The target was a DCD domain-containing protein from Phycisphaerae, possibly a single domain of it: MGFEKCFIMLANTLTEQECLDRNLFGDKAKRLDCLHEIKQGDIGFLLNIDRDELIGVFRACSEAQLHIAPKAWKGKFPAQVRVELVGEPKRISDAAYILGKADVPLKQLASGLPGPQEPVQGKDVGEKLLEYFVEMKHG

The starting design was a 68-residue minibinder: MVSEEEILRIEKRFRGILEFLQKKYGVSEEEALEVYRKFARRLGREELRNKRLMFKLIAEEIERRQAQ

In silico complex, binder last:
């Protein structure tokens, strides 16, 4: 799979389904500076900060922009990236573990659970995270 | 109440949280697991599935022990 970097954006239990339904990730407007490095083709993951679950795999279809869908989440998360699923969606429990194994620096989020200190991560992180979404052959 | 077998099986889903708490508080893997199991034996399945609740309880207990 070809990509230059990856990103991890956030959802909670109330906002997750709209991300999936709209093919759109969102954050507060002030977070746009953190997201500016996202480019079309970068690999994305969605962290449910209430459940400690990582959802993937996505690919960015846009740069980060304000108000791609102004009514999404009642306007609460206007810093947005269009995404598309790569294959079938997979949901992995214990996101803090796999993020830690991929060397993503973690902090305690507002939900109380661990999450990424920064949303944009390098190619090496993306490669490590993808290993959890690739099916293993039984030998 | 959940069985010891189920507590150990579910423990695998707390590995990341427990590793984070180990780094945050400077406690061993053994102590973090012991605290997890303390609460897992006391609580029901619904509470054990609530990672936010479990994280809070484990963190507070570690802090209480370090304040002694």
């Amino acid at each position: 799979m070809g990509f230059e970097k990856c990103f991890i954006m956030l959802a909670n239990t109330l906002t997750e389904q709209e991300c999936l339904d709209r093919n759109l990730f969102g954050d507060k407007a002030k977070r746009l500076d953190c997201l500016h490095e996202i480019k079309q083709g970068d690999i994305g993951f969605l962290l449910n900060i209430d459940r400690d679950e990582l959802i993937g795999v996505f690919r960015a279809c846009s740069e980060a922009q304000l108000h791609i869908a102004p009514k999404a989440w009642k306007g609460k998360f206007p810093a947005q990236v269009r995404v598309e699923l790569v294959g079938e969606p997979k949901r992995i429990s214990d996101a803090a573990y796999i993020l830690g194994k991929a060397d993503v620096p973690l902090k305690q989020l507002a939900s109380g659970l661990p999450g990424p200190q920064e949303p944009v991560q390098g190619k090496d992180v993306g490669e490590k995270l993808l290993e959890y979404f690739v099916e293993m052959k039984h030998g | 109440m959940v069985s010891e077998e189920e507590i150990l099986r579910i423990e695998k889903r707390f590995r990341g949280i427990l590793e984070f708490l180990q780094k945050k508080y400077g406690v061993s893997e053994e102590e973090a697991l012991e605290v997890y199991r303390k609460f897992a034996r006391r609580l029901g399945r619904e509470e054990l599935r609530n990672k936010r609740l479990m994280f809070k309880l484990i963190a507070e207990e570690i802090e209480r022990r370090q304040a002694q």

The site on the target combined a strand surface (Leu106, Lys107, Gln108, Gly112, Leu113 and Pro114, beside the loop residue Ser111), an acidic patch at Asp50 and Asp52, and an edge formed by Asp94 and Tyr97. The binder met it with helices 1 and 4. None of these binders was made or assayed, so every structure and outcome here is a computed prediction. Each mutant was built on, and compared with, the best design so far, called the working design.

The first mutant was Phe20Leu. In helix 1, Phe20 rested on the target's Leu106, Lys107, Gln108 and Pro114. The predicted result was a large loss of binding, and the mutant could not be placed reliably on the target. Leucine is hydrophobic too, but it probably could not cover this surface as a broad, flat ring did.

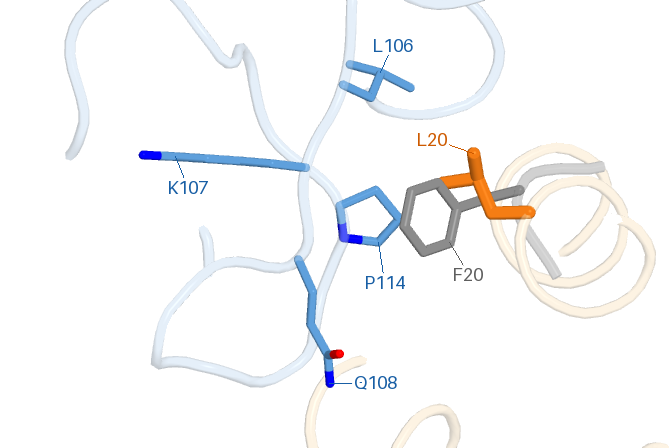
Phe20Leu beside the target's Leu106, Lys107, Gln108 and Pro114, with the old side chain gray, the new one orange and target residues blue. Throughout, dashed lines are the polar contacts of just the one model drawn; the text counts only contacts that most of the models share.

Lys51Phe/Phe55His changed helix 4. Lys51 lay against the target's Leu113 and Asp52, forming a salt bridge with the latter, while Phe55 covered the target's Gln108, Gly112, Leu113 and Pro114. With both mutations introduced, binding was predicted to weaken sharply, and no dependable complex emerged. Removing a charge pair and putting a polar ring on a largely nonpolar patch could each have been costly, but their effects could not be separated.

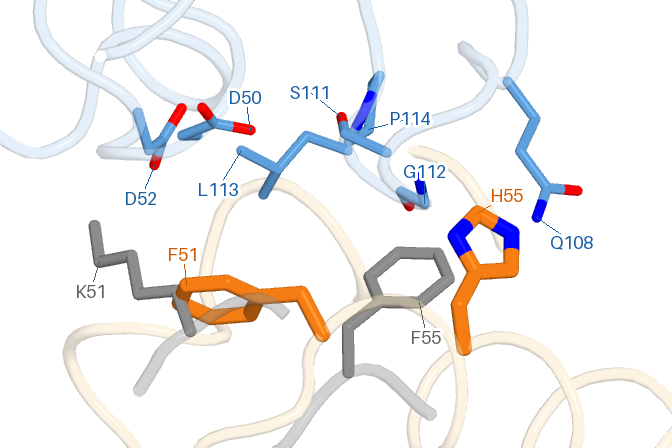
Lys51Phe/Phe55His with the target's Asp50, Asp52, Gln108 and Ser111 through Pro114.

Ile17Met altered a helix 1 residue that touched the target's Leu113. This mutant was expected to bind far worse. Met17 kept that contact and also reached the target's Asp52, while the binder's Arg52 stopped packing against the target's Ser111. The longer side chain may have crowded the site, bringing a nonpolar group against a carboxylate.

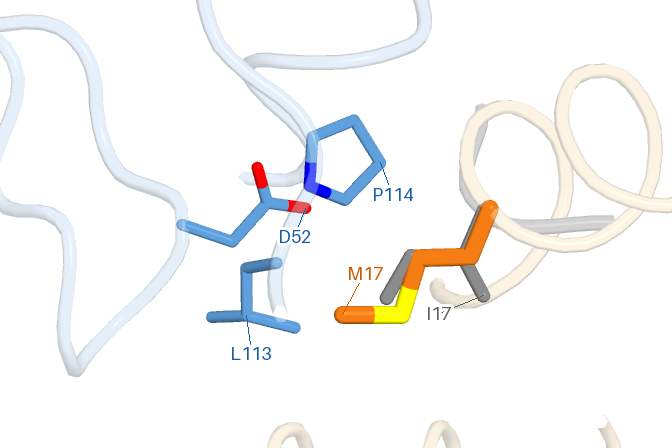
Ile17Met with the target's Asp52, Leu113 and Pro114.

Lys24Leu replaced a lysine further along helix 1 that hydrogen-bonded to the target's Gln108. Swapped into the working design, it severely impaired predicted binding and left the binder's position uncertain. A leucine side chain cannot form hydrogen bonds, so Gln108 may have been deprived of a useful polar partner.

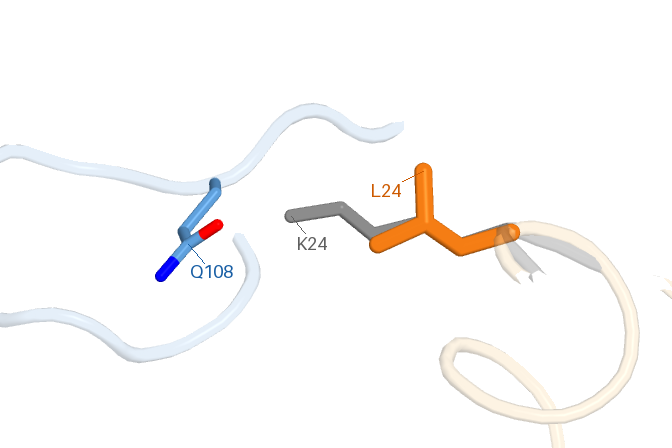
Lys24Leu near the target's Gln108, with the mutant overlaid on the working design's pose.

The binder was next changed by Ile17Phe, again at the isoleucine touching the target's Leu113. What followed in the prediction was a steep drop in binding, with no trustworthy pose. Taken with the methionine result, this suggested that position 17 had little room for a longer or bulkier hydrophobic group.

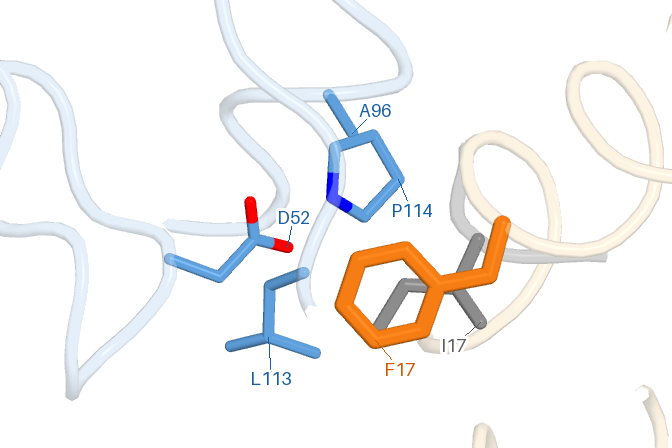
Ile17Phe with the target's Asp52, Ala96, Leu113 and Pro114.

Phe20Tyr added a hydroxyl to the ring lying on the target's Leu106, Lys107, Gln108 and Pro114. With it introduced, predicted binding stayed about the same. Tyr20 still packed against Leu106, Lys107 and Pro114 and hydrogen-bonded to the backbone of Gln108, although neither it nor the binder's Phe55 now packed on Gln108. The aromatic ring seemed to be what mattered, with the new bond perhaps offsetting the lost packing. The working design kept Phe20.

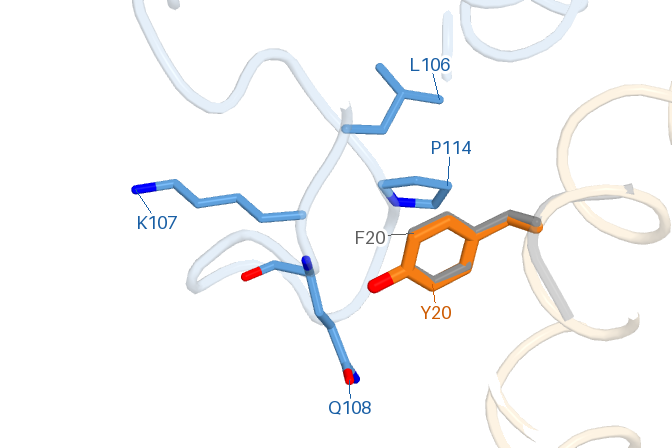
Phe20Tyr with the target's Leu106, Lys107, Gln108 and Pro114.

Arg15Glu/Phe20Leu reversed the charge of a helix 1 residue lying on the target's Tyr97 and replaced the ring over its Leu106, Lys107, Gln108 and Pro114. The double mutant was predicted to bind much worse and had no credible placement. Glutamate might be repelled by the target's nearby Asp94, but Phe20Leu alone had caused a similar loss, so little could be learned about position 15.

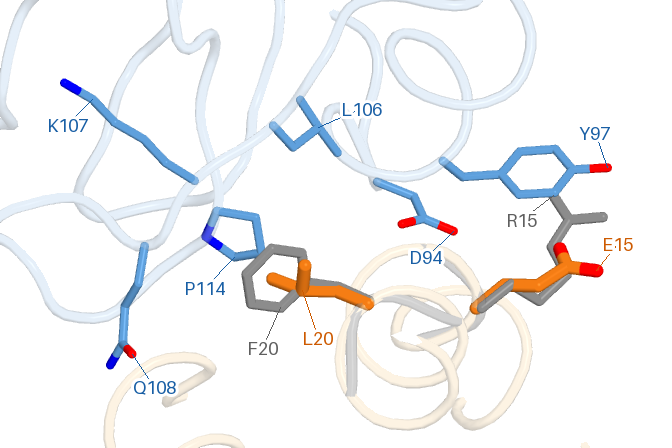
Arg15Glu/Phe20Leu overlaid on the working design's pose, with the target's Asp94, Tyr97, Leu106 through Gln108, and Pro114.

Arg13Gly removed a helix 1 side chain that only grazed the target's Asp94. Swapped in, it boosted predicted binding, and this mutant became the working design. Gly13 lay in marginal contact with the target's Asp52 and Asp94. The binder's Arg52 lost its packing on the target's Ser111, and Arg15 now formed a salt bridge with the target's Asp94. Glycine usually destabilizes a helix, but here the absence of a side chain may have let helix 1 settle more comfortably against the target.

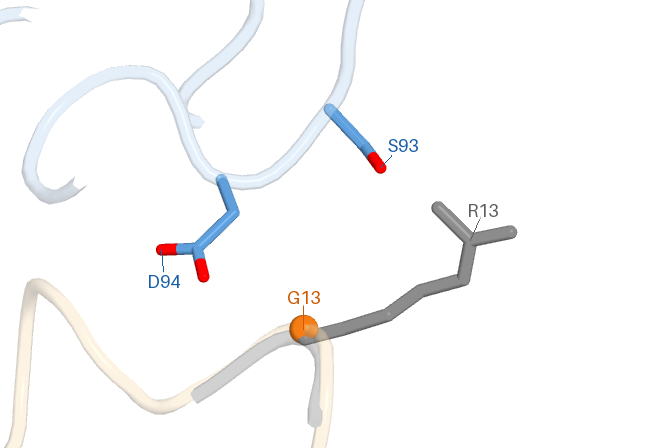
Arg13Gly with the target's Ser93 and Asp94.

The binder was then changed by Gly13Ala, adding a methyl group where the glycine skimmed the target's Asp52 and Asp94. The predicted consequence was weaker binding. Ala13 made the same faint contacts, and the binder's Arg52 even regained its packing on the target's Ser111, so the contacts did not explain the loss. Since glycine outperformed both arginine and alanine, even a small side chain may have been in the way.

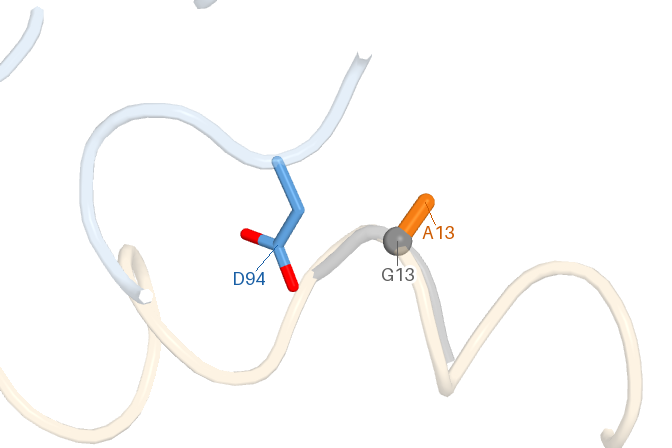
Gly13Ala with the target's Asp94.

Gly16Val/Glu19Val changed two positions a turn apart in helix 1. The backbone of Gly16 hydrogen-bonded to the target's Asp94, and Glu19 leaned on its Tyr97. With both valines introduced, binding was expected to weaken greatly, and no reliable pose was found. A branched side chain at position 16 could have blocked the close backbone approach, though the loss of Glu19, or valine's poor fit to helices, might also have contributed.

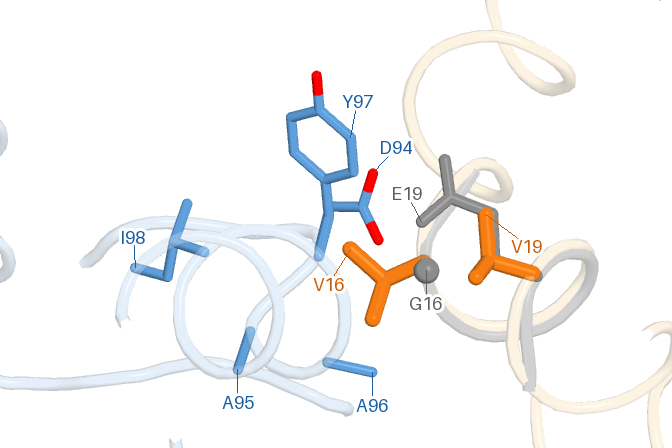
Gly16Val/Glu19Val overlaid on the working design's pose, with the target's Asp94 through Ile98.

In Phe14Leu/Arg15Tyr, the old phenylalanine had only brushed the target's Asp94, whereas the arginine formed a salt bridge with it and packed on the target's Tyr97. This mutant was predicted to bind worse. Leu14 remained peripheral, Tyr15 made only glancing contact with Asp94 and Tyr97, and the binder's Glu19 lost its hold on Tyr97. A loosening of this edge was the likely cause, although neither mutation was tried alone.

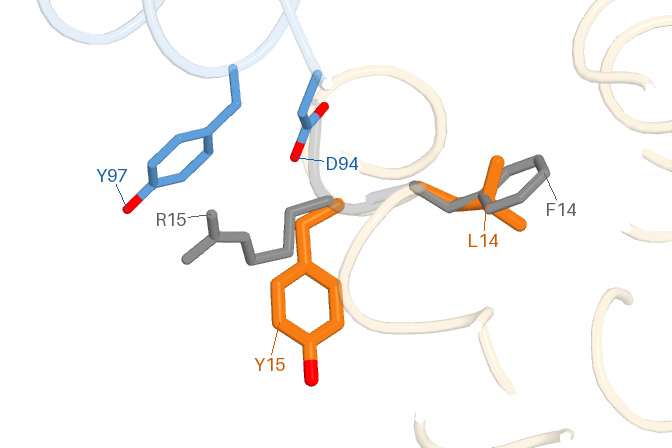
Phe14Leu/Arg15Tyr with the target's Asp94 and Tyr97.

Phe20Gln/Lys24Ile replaced both the ring on the target's Leu106, Lys107, Gln108 and Pro114 and the lysine hydrogen-bonded to Gln108. In the working design, the pair badly impaired modelled binding, leaving no convincing complex. This agreed with the earlier single mutants, in which giving up either the ring or the lysine had been costly.

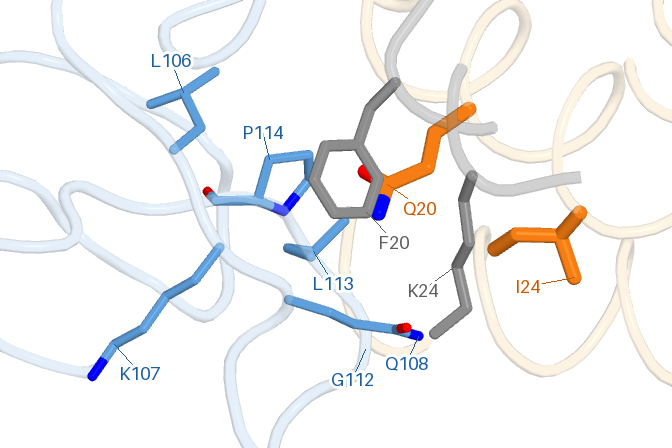
Phe20Gln/Lys24Ile with the target's Leu106 through Gln108 and Gly112 through Pro114.

The binder was changed by Arg15Leu alone, at the arginine that paired with the target's Asp94 and lay on its Tyr97. What followed was a decline in predicted binding. Leu15 still packed on Tyr97, but the salt bridge was gone, and the binder's Ile17 lost contact with the target's Leu113. In this design, nonpolar packing apparently could not replace the charge pair and the positioning it may have given helix 1.

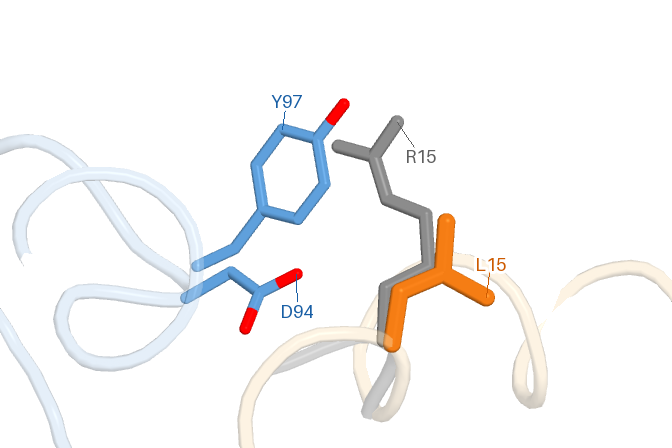
Arg15Leu with the target's Asp94 and Tyr97.

Ile17Asn/Ala59Gln altered both binding helices. Ile17 packed against the target's Leu113, while Ala59, in helix 4, had no lasting contact with the target. With the pair introduced, binding was predicted to improve, and the mutant became the working design, retaining Gly13. Asn17 hydrogen-bonded to the target's Asp52 and Gln59 to its Gln108. Meanwhile, the binder's Arg15 lost its salt bridge to the target's Asp94, and Lys24 lost its bond to Gln108. Asparagine is compact and can donate a hydrogen bond to a carboxylate, which may explain why it fitted where methionine and phenylalanine had not. Gln59 appeared to take over the role of Lys24. The gain belonged to the pair, since neither mutation was examined separately.

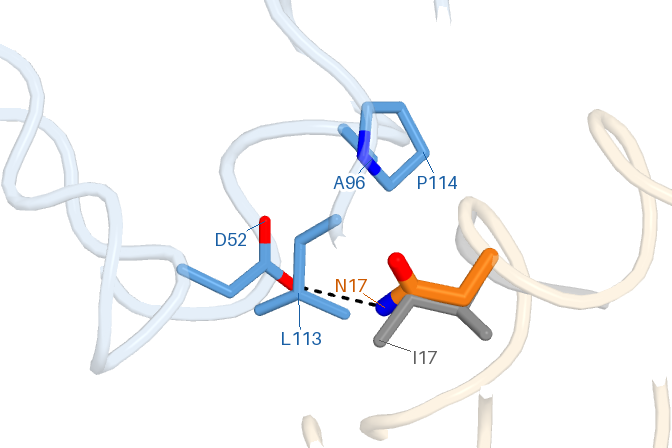
Ile17Asn with the target's Asp52, Ala96, Leu113 and Pro114.

Lys51Tyr replaced the helix 4 lysine that packed on the target's Asp52 and Leu113 and formed a salt bridge with Asp52. The mutant was expected to bind far worse. Tyr51 touched both residues and the target's Arg51 as well, but the salt bridge disappeared. Wider packing evidently did not make up for a positive charge beside the acidic patch, a reading that also fitted the earlier double mutant containing Phe51.

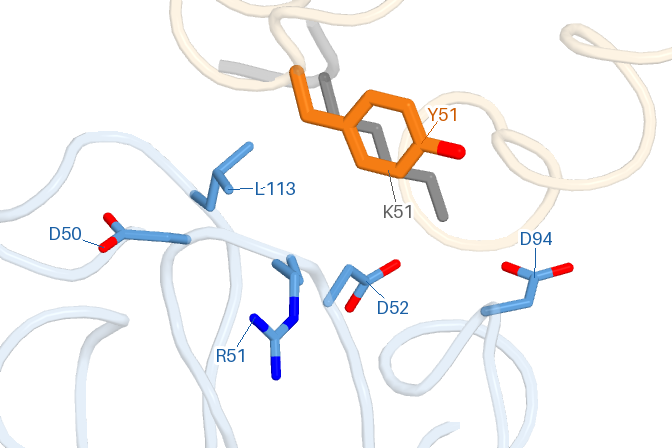
Lys51Tyr with the target's Asp50, Arg51, Asp52, Asp94 and Leu113.

Arg15His/Arg52Lys exchanged two binder arginines. Arg15 now packed only on the target's Tyr97. Arg52, in helix 4, packed on the target's Asp50 and Leu113, formed a salt bridge with Asp50 and hydrogen-bonded to the backbone of the target's Ser111. Swapped in, the pair left predicted binding essentially unaltered and was not kept. His15 maintained the Tyr97 contact, and Lys52 preserved everything but the bond to Ser111. Position 15 may have been more tolerant than before because it no longer had a salt bridge to lose.

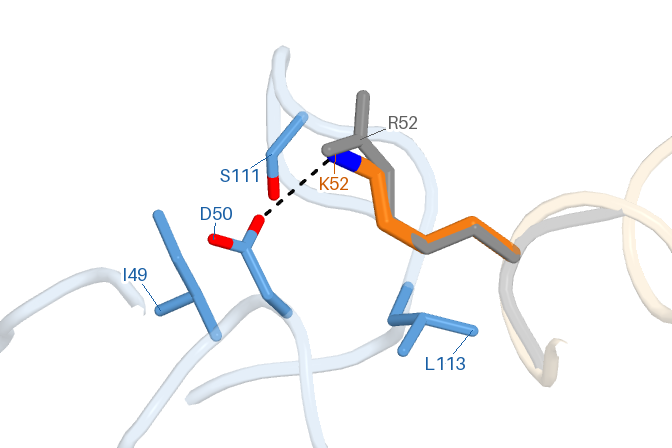
Arg52Lys with the target's Ile49, Asp50, Ser111 and Leu113.

The binder was also changed by Arg52Lys/Glu60Gln. Arg52 engaged the target's Asp50, Ser111 and Leu113, while Glu60, later in helix 4, made no persistent target contact. The prediction showed no net effect on binding, and the working design stood. Gln60 likewise stayed clear of the target, and Lys52 again kept the packing and the Asp50 salt bridge without the Ser111 bond. Both lysine mutants suggested that this backbone hydrogen bond was dispensable while the charge pair remained.

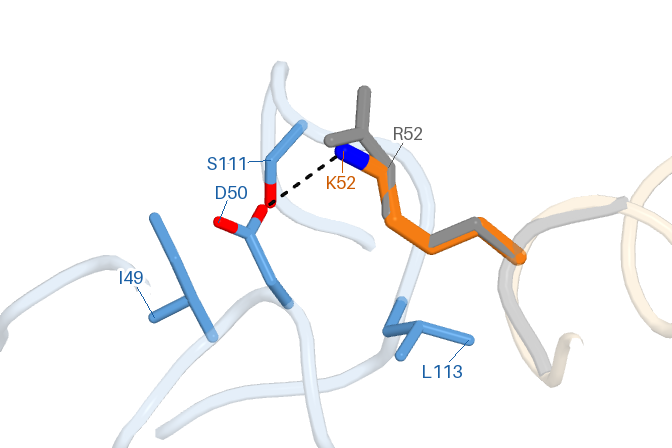
Arg52Lys in the Arg52Lys/Glu60Gln mutant, with the target's Ile49, Asp50, Ser111 and Leu113.

The best design overall carried Arg13Gly/Ile17Asn/Ala59Gln. It was predicted to bind far better than the starting design, with a confidently modelled interface, and its sequence was: MVSEEEILRIEKGFRGNLEFLQKKYGVSEEEALEVYRKFARRLGREELRNKRLMFKLIQEEIERRQAQ

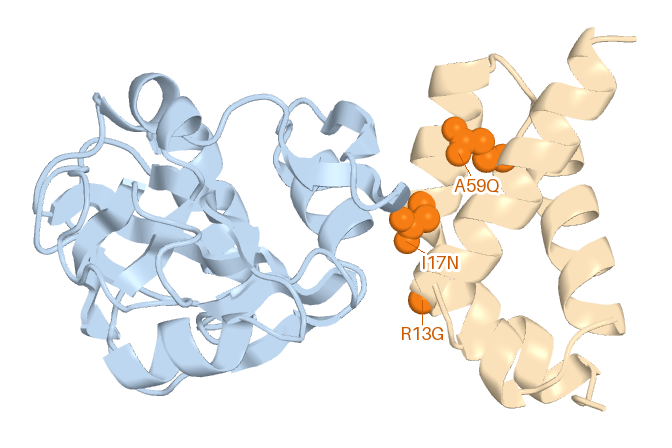
The whole final complex, with the target pale blue, the binder pale orange and the side chains that differ from the start as orange spheres.

On the target's strand surface, the predictions favored an aromatic ring at binder position 20, either phenylalanine or tyrosine, over Leu106, Lys107 and Pro114. Phe55 covered the neighboring Gly112, Leu113 and Pro114, though it was never varied alone. At the acidic patch, they favored Lys51 facing the target's Asp52 and either arginine or lysine at binder position 52 facing its Asp50. The best design also offered Asn17 to the target's Asp52 and Gln59 to its Gln108, a residue that seemed to need a hydrogen-bonding partner. Along the edge, the predictions favored glycine at binder position 13 and retention of Gly16, whose backbone met the target's Asp94, with Glu19 and arginine or histidine at position 15 against its Tyr97.

The changes to avoid, by these predictions, were a nonaromatic residue at position 20, a larger hydrophobic one at 17, an aromatic ring in place of Lys51, even a methyl group at 13, and valines at 16 and 19 together. Hydrophobic replacements for Arg15 or Lys24 were also disfavored where those residues held polar contacts with the target.